A valine on the face of a lysine-rich helix lies at the center of this site, surrounded by hydrophobic side chains from a 68-residue minibinder. The target is a TonB family C-terminal domain-containing protein from Alphaproteobacteria. Every structure and effect described here is computed, and none has been confirmed by experiment.

Target sequence: MVFGVLAGGLEKHMKTMLALLCAGLFMATAAPAYADDIKGWQKEIVKKIVKSHIYPRSAIAREIEGRAKVSVTIDRTGKITGFEILEPTGESQLDNVIPKMMEKMDPLPAPPDSLPDGNLTFTIPIAWRLQ

Starting binder: QKYIYFALEFGKNLGEPVPFPFPLDLKKDPEENKKRAEKFYSEQFKNDPEKKEEAFKFYLEVYEDLLQ

A model of the two together, with the target as the first chain:
Amino acid sequence: MVFGVLAGGLEKHMKTMLALLCAGLFMATAAPAYADDIKGWQKEIVKKIVKSHIYPRSAIAREIEGRAKVSVTIDRTGKITGFEILEPTGESQLDNVIPKMMEKMDPLPAPPDSLPDGNLTFTIPIAWRLQ
Amino acid sequence: QKYIYFALEFGKNLGEPVPFPFPLDLKKDPEENKKRAEKFYSEQFKNDPEKKEEAFKFYLEVYEDLLQ
């Protein structure tokens, strides 16, 4: 009678462990497709940023350079719902084009379905350099 | 050449920002721009050759698309 009881208990543990292993394997097989979708989306964002960058002619003529950090929030359609200048350049000629760049950049590519629902926030460190 | 630099940071789970040194005039001297970008990523990731190759490959894909 003792062997029958022990065998029943071990069978439950093995079925539970097998279910956890199958769940883990299923998630592992999904990860590569998830990474590819995000990388493609990031590529489209980078292209949009390059197309939207503004280096004012007056800043170029005066050889004014700078670096800023801008926090950008988008919704699931890619619409820019807000932005915040976390670190301005301190050069008014450069800082004044940041809102214009955000307007030109809007909308960004819509996030892929593999990303969570809701708004996404990310930081864009932007530089104006002449070299 | 004049260049723009920026990076992207997508929350904490996206790792370190990858900088992008794009020229203002994308079509002027495209092969020189690619060589400059390769040198840039080699210096940025001198201790991580796998990350250098990944970042440079991503840059080239974007740059080639922008040139079309």

That valine is the target's Val46, met by binder Phe6, Leu8, Phe20, Phe22 and Val62. Nearby, the backbone of binder Tyr5, Ala7 and Glu9 hydrogen-bonds to a target strand at Ala127, Pro125 and Thr123. Each mutant is made from, and compared with, the incumbent, meaning the best design so far.

For the V62L mutant, predicted binding is worse. Leucine, in the binder's second helix, still meets the target's Lys43 and Val46, but the pose shifts and binder Phe22 and Phe58 each lose a packing partner. The extra carbon may crowd an already snug spot.

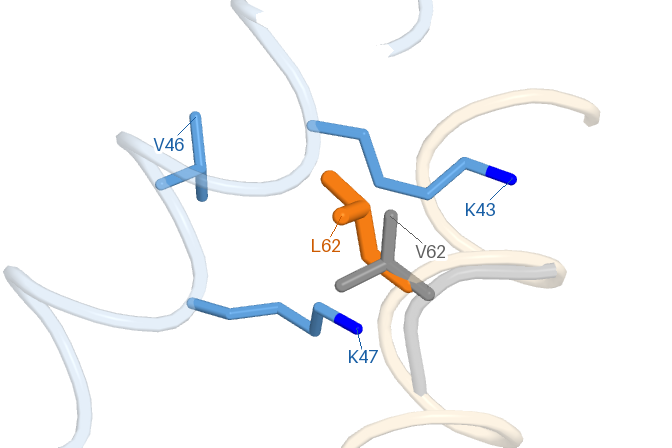
V62L beside target Lys43, Val46 and Lys47 (blue), with the old side chain (gray) overlaid on the pose of the new (orange). Dashes in these pictures mark polar contacts in a single prediction; some don't hold up in repeat predictions, and the text doesn't count them.

L66Q, further along that helix, is predicted to disfavor binding. Leucine rests against the target's Lys47, Val50 and Lys51, whereas glutamine keeps only Val50. Lysine has a long hydrocarbon stem beneath its charge, which probably suits a hydrophobic neighbor better than an amide.

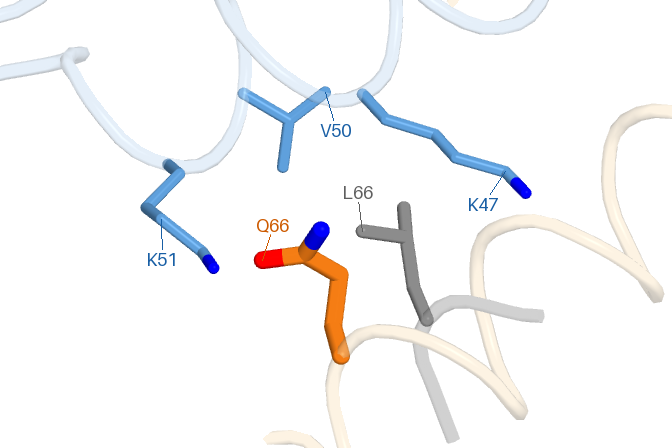
L66Q with target Lys47, Val50 and Lys51.

The computed effect of V62M, judged against the incumbent, is a reduction in binding. Methionine reaches the target's Lys47 as well as Lys43 and Val46, yet the pose moves, parting binder Phe22 from target Val46 and binder Phe58 from target Gln42. Leucine causes the same losses, suggesting that longer side chains here displace their neighbors.

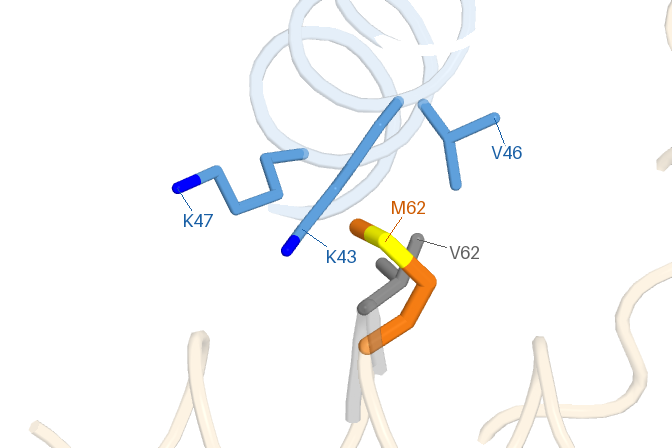
V62M with target Lys43, Val46 and Lys47.

As a mutant of the incumbent, F20Q is predicted to be a far weaker binder. Phenylalanine, on the binder's second strand, covers the target's Val46. With glutamine the binder cannot be placed reliably, so its contacts are unknown; a polar group may disrupt the hydrophobic cluster or the fold supporting it.

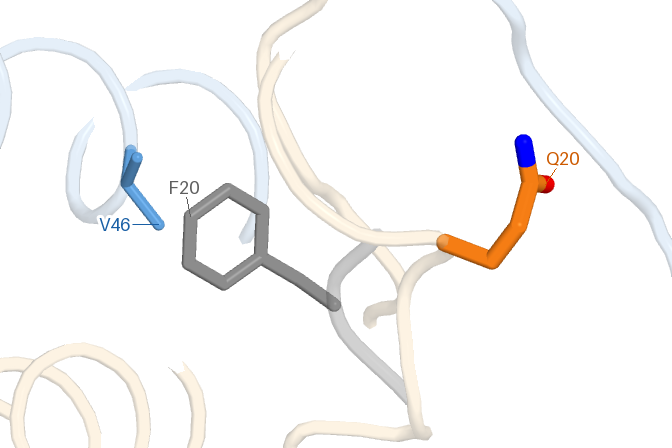
F20Q laid onto the earlier pose, with target Val46.

L26S, when placed in the incumbent, shifts modelled binding unfavorably. This loop leucine only grazes the target's Val50, and serine makes no lasting contact. The pose changes and binder Phe22 leaves target Val46, so the leucine may help by bracing other binder residues.

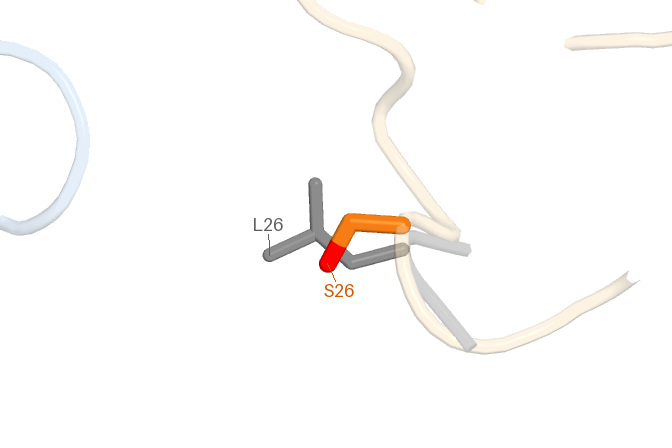
L26S, with the old binder laid onto the new pose.

For the mutant combining L8Q and D65T, predicted binding is far worse. Binder Leu8 nestles against the target's Ile45, Val46 and Ile49, while glutamine merely brushes the surface in an altered pose. Threonine still touches target Lys47 but lacks aspartate's salt bridges to it and to Lys43. Either loss could hurt, and their shares cannot be separated.

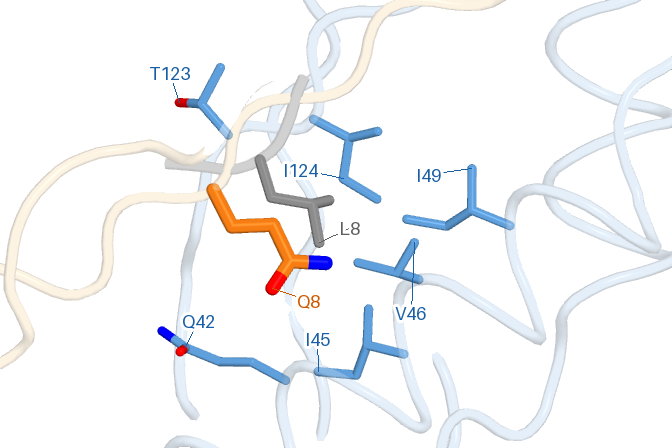
L8Q with target Gln42, Ile45, Val46, Ile49, Thr123 and Ile124.

E9Y, in the loop running along the target strand, is predicted to favor binding. The backbone hydrogen bond to target Thr123 persists, and binder Phe6 gains contact with target Ile126. Tyrosine readily adopts an extended backbone, which might improve the pairing. This mutant becomes the incumbent.

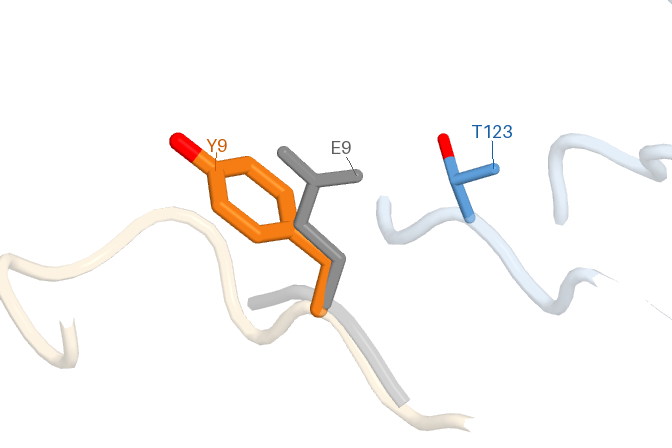
E9Y with target Thr123.

The expected effect of K34I is a reduction in binding. Neither residue at this position in the binder's first helix touches the target consistently. Binder Leu26 gains contact with target Val50, which does not explain the decline.

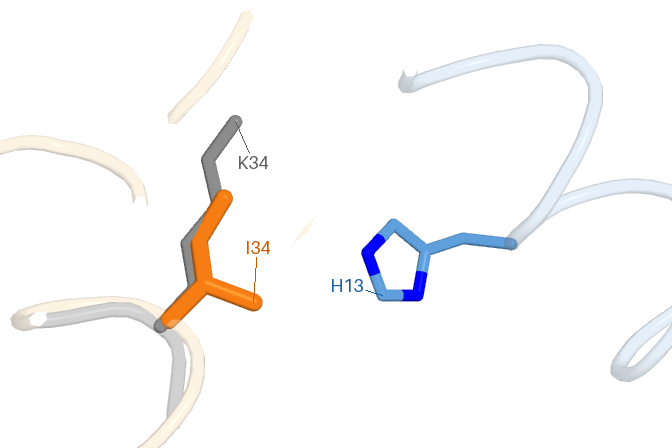
K34I with target His13, the old binder laid onto the new pose.

With K12P and K39R together, the mutant is a stronger predicted binder. Neither binder position, in a loop and the first helix respectively, holds a target contact before or after. Elsewhere, binder Ile4, Leu8 and Leu24 gain target Ile126, Phe122 and His53, respectively. Proline might stiffen the loop, or arginine steady the helix, but neither can be credited alone. Both join E9Y in the incumbent.

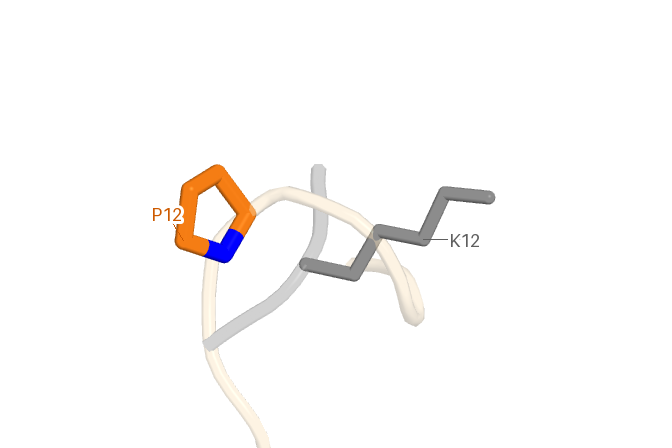
K12P, with the old binder laid onto the new pose.

F20M, placed in this incumbent, shifts computed binding unfavorably. Methionine keeps the contact with target Val46, while binder Ile4 trades target Ile126 for Val50. Taken with F20Q, this suggests that hydrophobicity does part of the job and the broad, rigid ring adds something more.

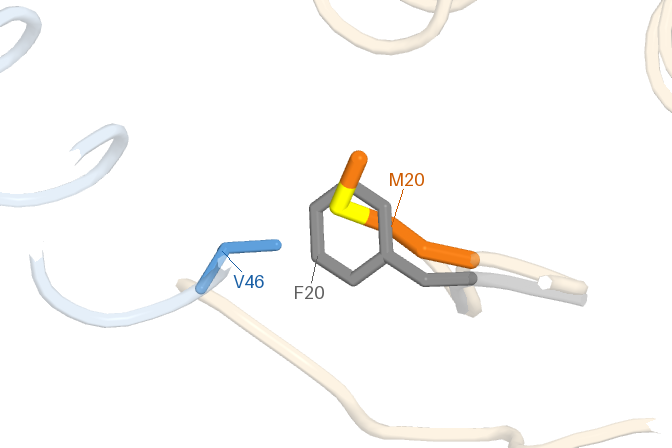
F20M with target Val46.

For the mutant carrying Y9F and P12D, modelled binding is far worse. Phenylalanine keeps the backbone bond and adds packing against target Thr123 and Pro125, aspartate makes no stable contact, and binder Leu8 loses target Phe122. The missing hydroxyl, the freer loop or the new charge could each be responsible.

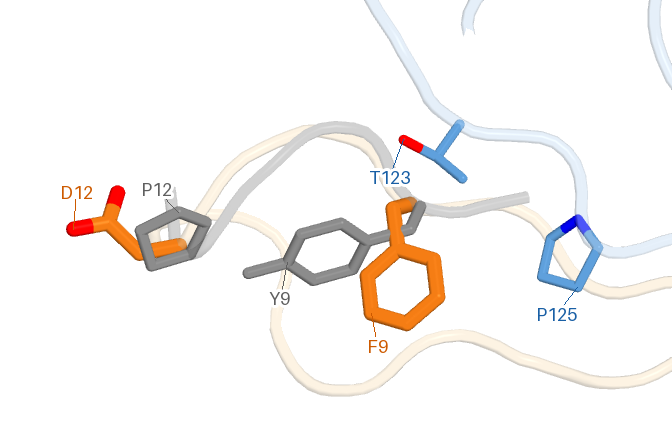
Y9F and P12D with target Thr123 and Pro125.

Y3V, in the binder's first strand, is predicted to disfavor binding strongly. Valine retains the backbone bond to target Arg129 and even packs against that residue. However, binder Ile4 and Phe6 both lose target Ile126, and binder Leu8 loses target Phe122. The tyrosine may help seat this whole stretch.

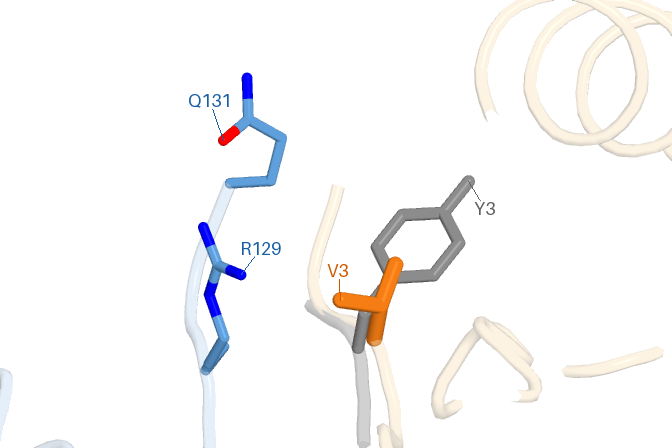
Y3V with target Arg129 and Gln131.

The joint effect of I4L and V18I is a reduction in predicted binding. Leucine keeps target His53 but loses Ile126, and binder Arg36 gives up a hydrogen bond to target Gln131. Binder position 18, in a loop, has no regular target contact either way. The pair leaves open which substitution is costly.

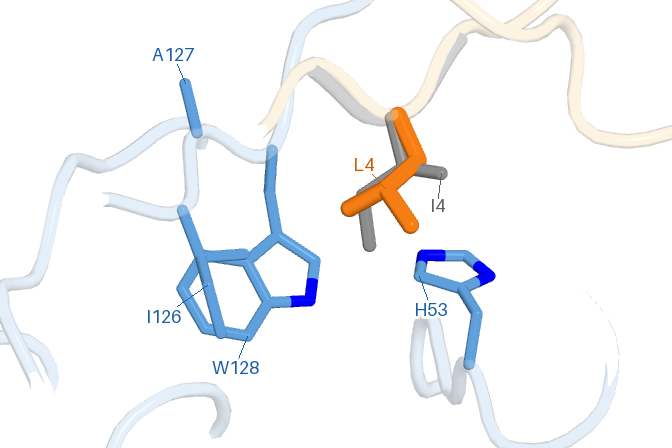
I4L with target His53, Ile126, Ala127 and Trp128.

As a mutant of the incumbent, K2R is expected to be a weaker binder. Both side chains, near the binder's amino terminus, lie against target Ile60 and Leu130, but binder Ile4 and Leu8 lose target Ile126 and Phe122. The charge is unchanged, so arginine's bulkier tip may be nudging the strand.

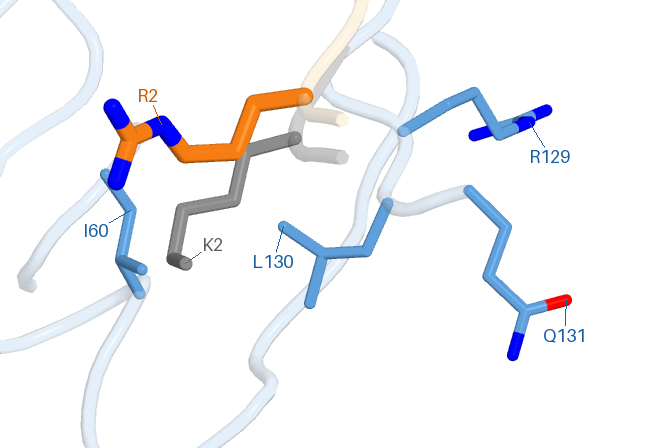
K2R with target Ile60, Arg129, Leu130 and Gln131.

L14F, when placed in the incumbent, shifts predicted binding favorably. Both loop residues touch target Leu115, and the ring plausibly covers it more fully. Binder Arg36 now bonds to the backbone of target Gln131, although binder Ile4 and Phe10 lose target Ile126 and Ile45. The substitution is carried forward.

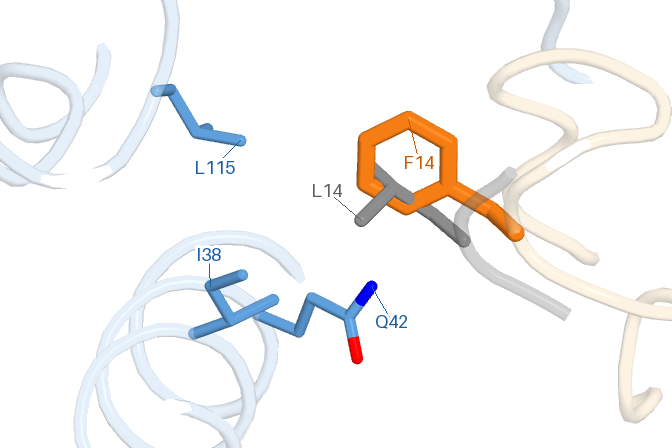
L14F with target Ile38, Gln42 and Leu115.

For the I4L mutant alone, predicted binding is about the same. Isoleucine now touches target Val50 and His53; leucine keeps His53 and exchanges Val50 for Ile126 and Trp128, apparently an even trade. This hints that V18I contributed to the earlier decline, though the background has changed. The incumbent keeps Ile4.

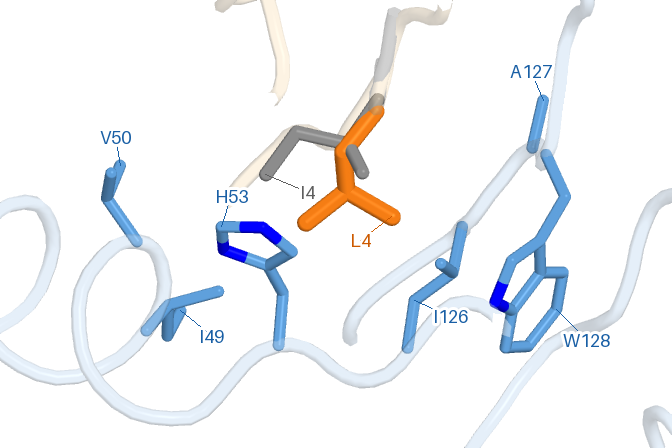
I4L with target Ile49, Val50, His53, Ile126, Ala127 and Trp128.

The best design carries E9Y, K12P, L14F and K39R. Its interface is confidently modelled, and it is predicted to bind far better than the start.

Final binder: QKYIYFALYFGPNFGEPVPFPFPLDLKKDPEENKKRAERFYSEQFKNDPEKKEEAFKFYLEVYEDLLQ

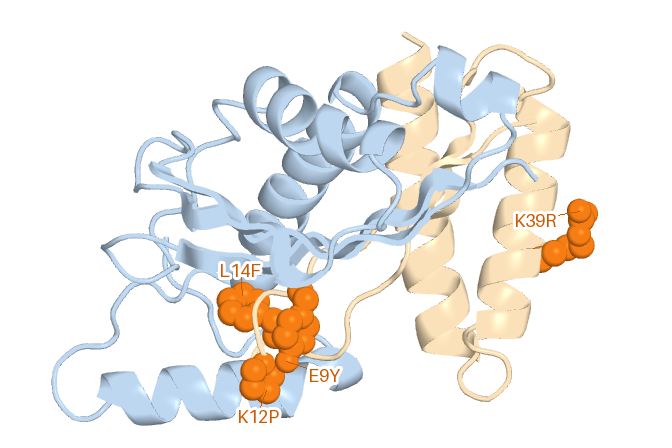
The final complex, with the target pale blue, the binder pale orange and the substituted side chains as orange spheres.

The predictions favor a binder that pairs with the target's strand while covering the hydrophobic face of its helix. Binder positions 3, 5, 7 and 9 supply the backbone bonds, with tyrosine preferred at 3 and 9, and either isoleucine or leucine serving at 4. Binder Phe6, Leu8, Phe10, Phe20 and Phe22 cover the helix, and Phe14 reaches target Leu115. Facing the target's lysines, the favored design keeps a compact Val62, a hydrophobic Leu66 and the acidic Glu54 and Asp65. It also retains Lys2, Leu26 and Lys34, with Pro12 and Arg39 supported only as a pair.

They disfavor polar replacements in and around the hydrophobic patch, longer side chains at binder position 62, and loss of the rings at 3 and 20. Extra contact at one position is no assurance of better predicted binding, particularly when packing is lost elsewhere.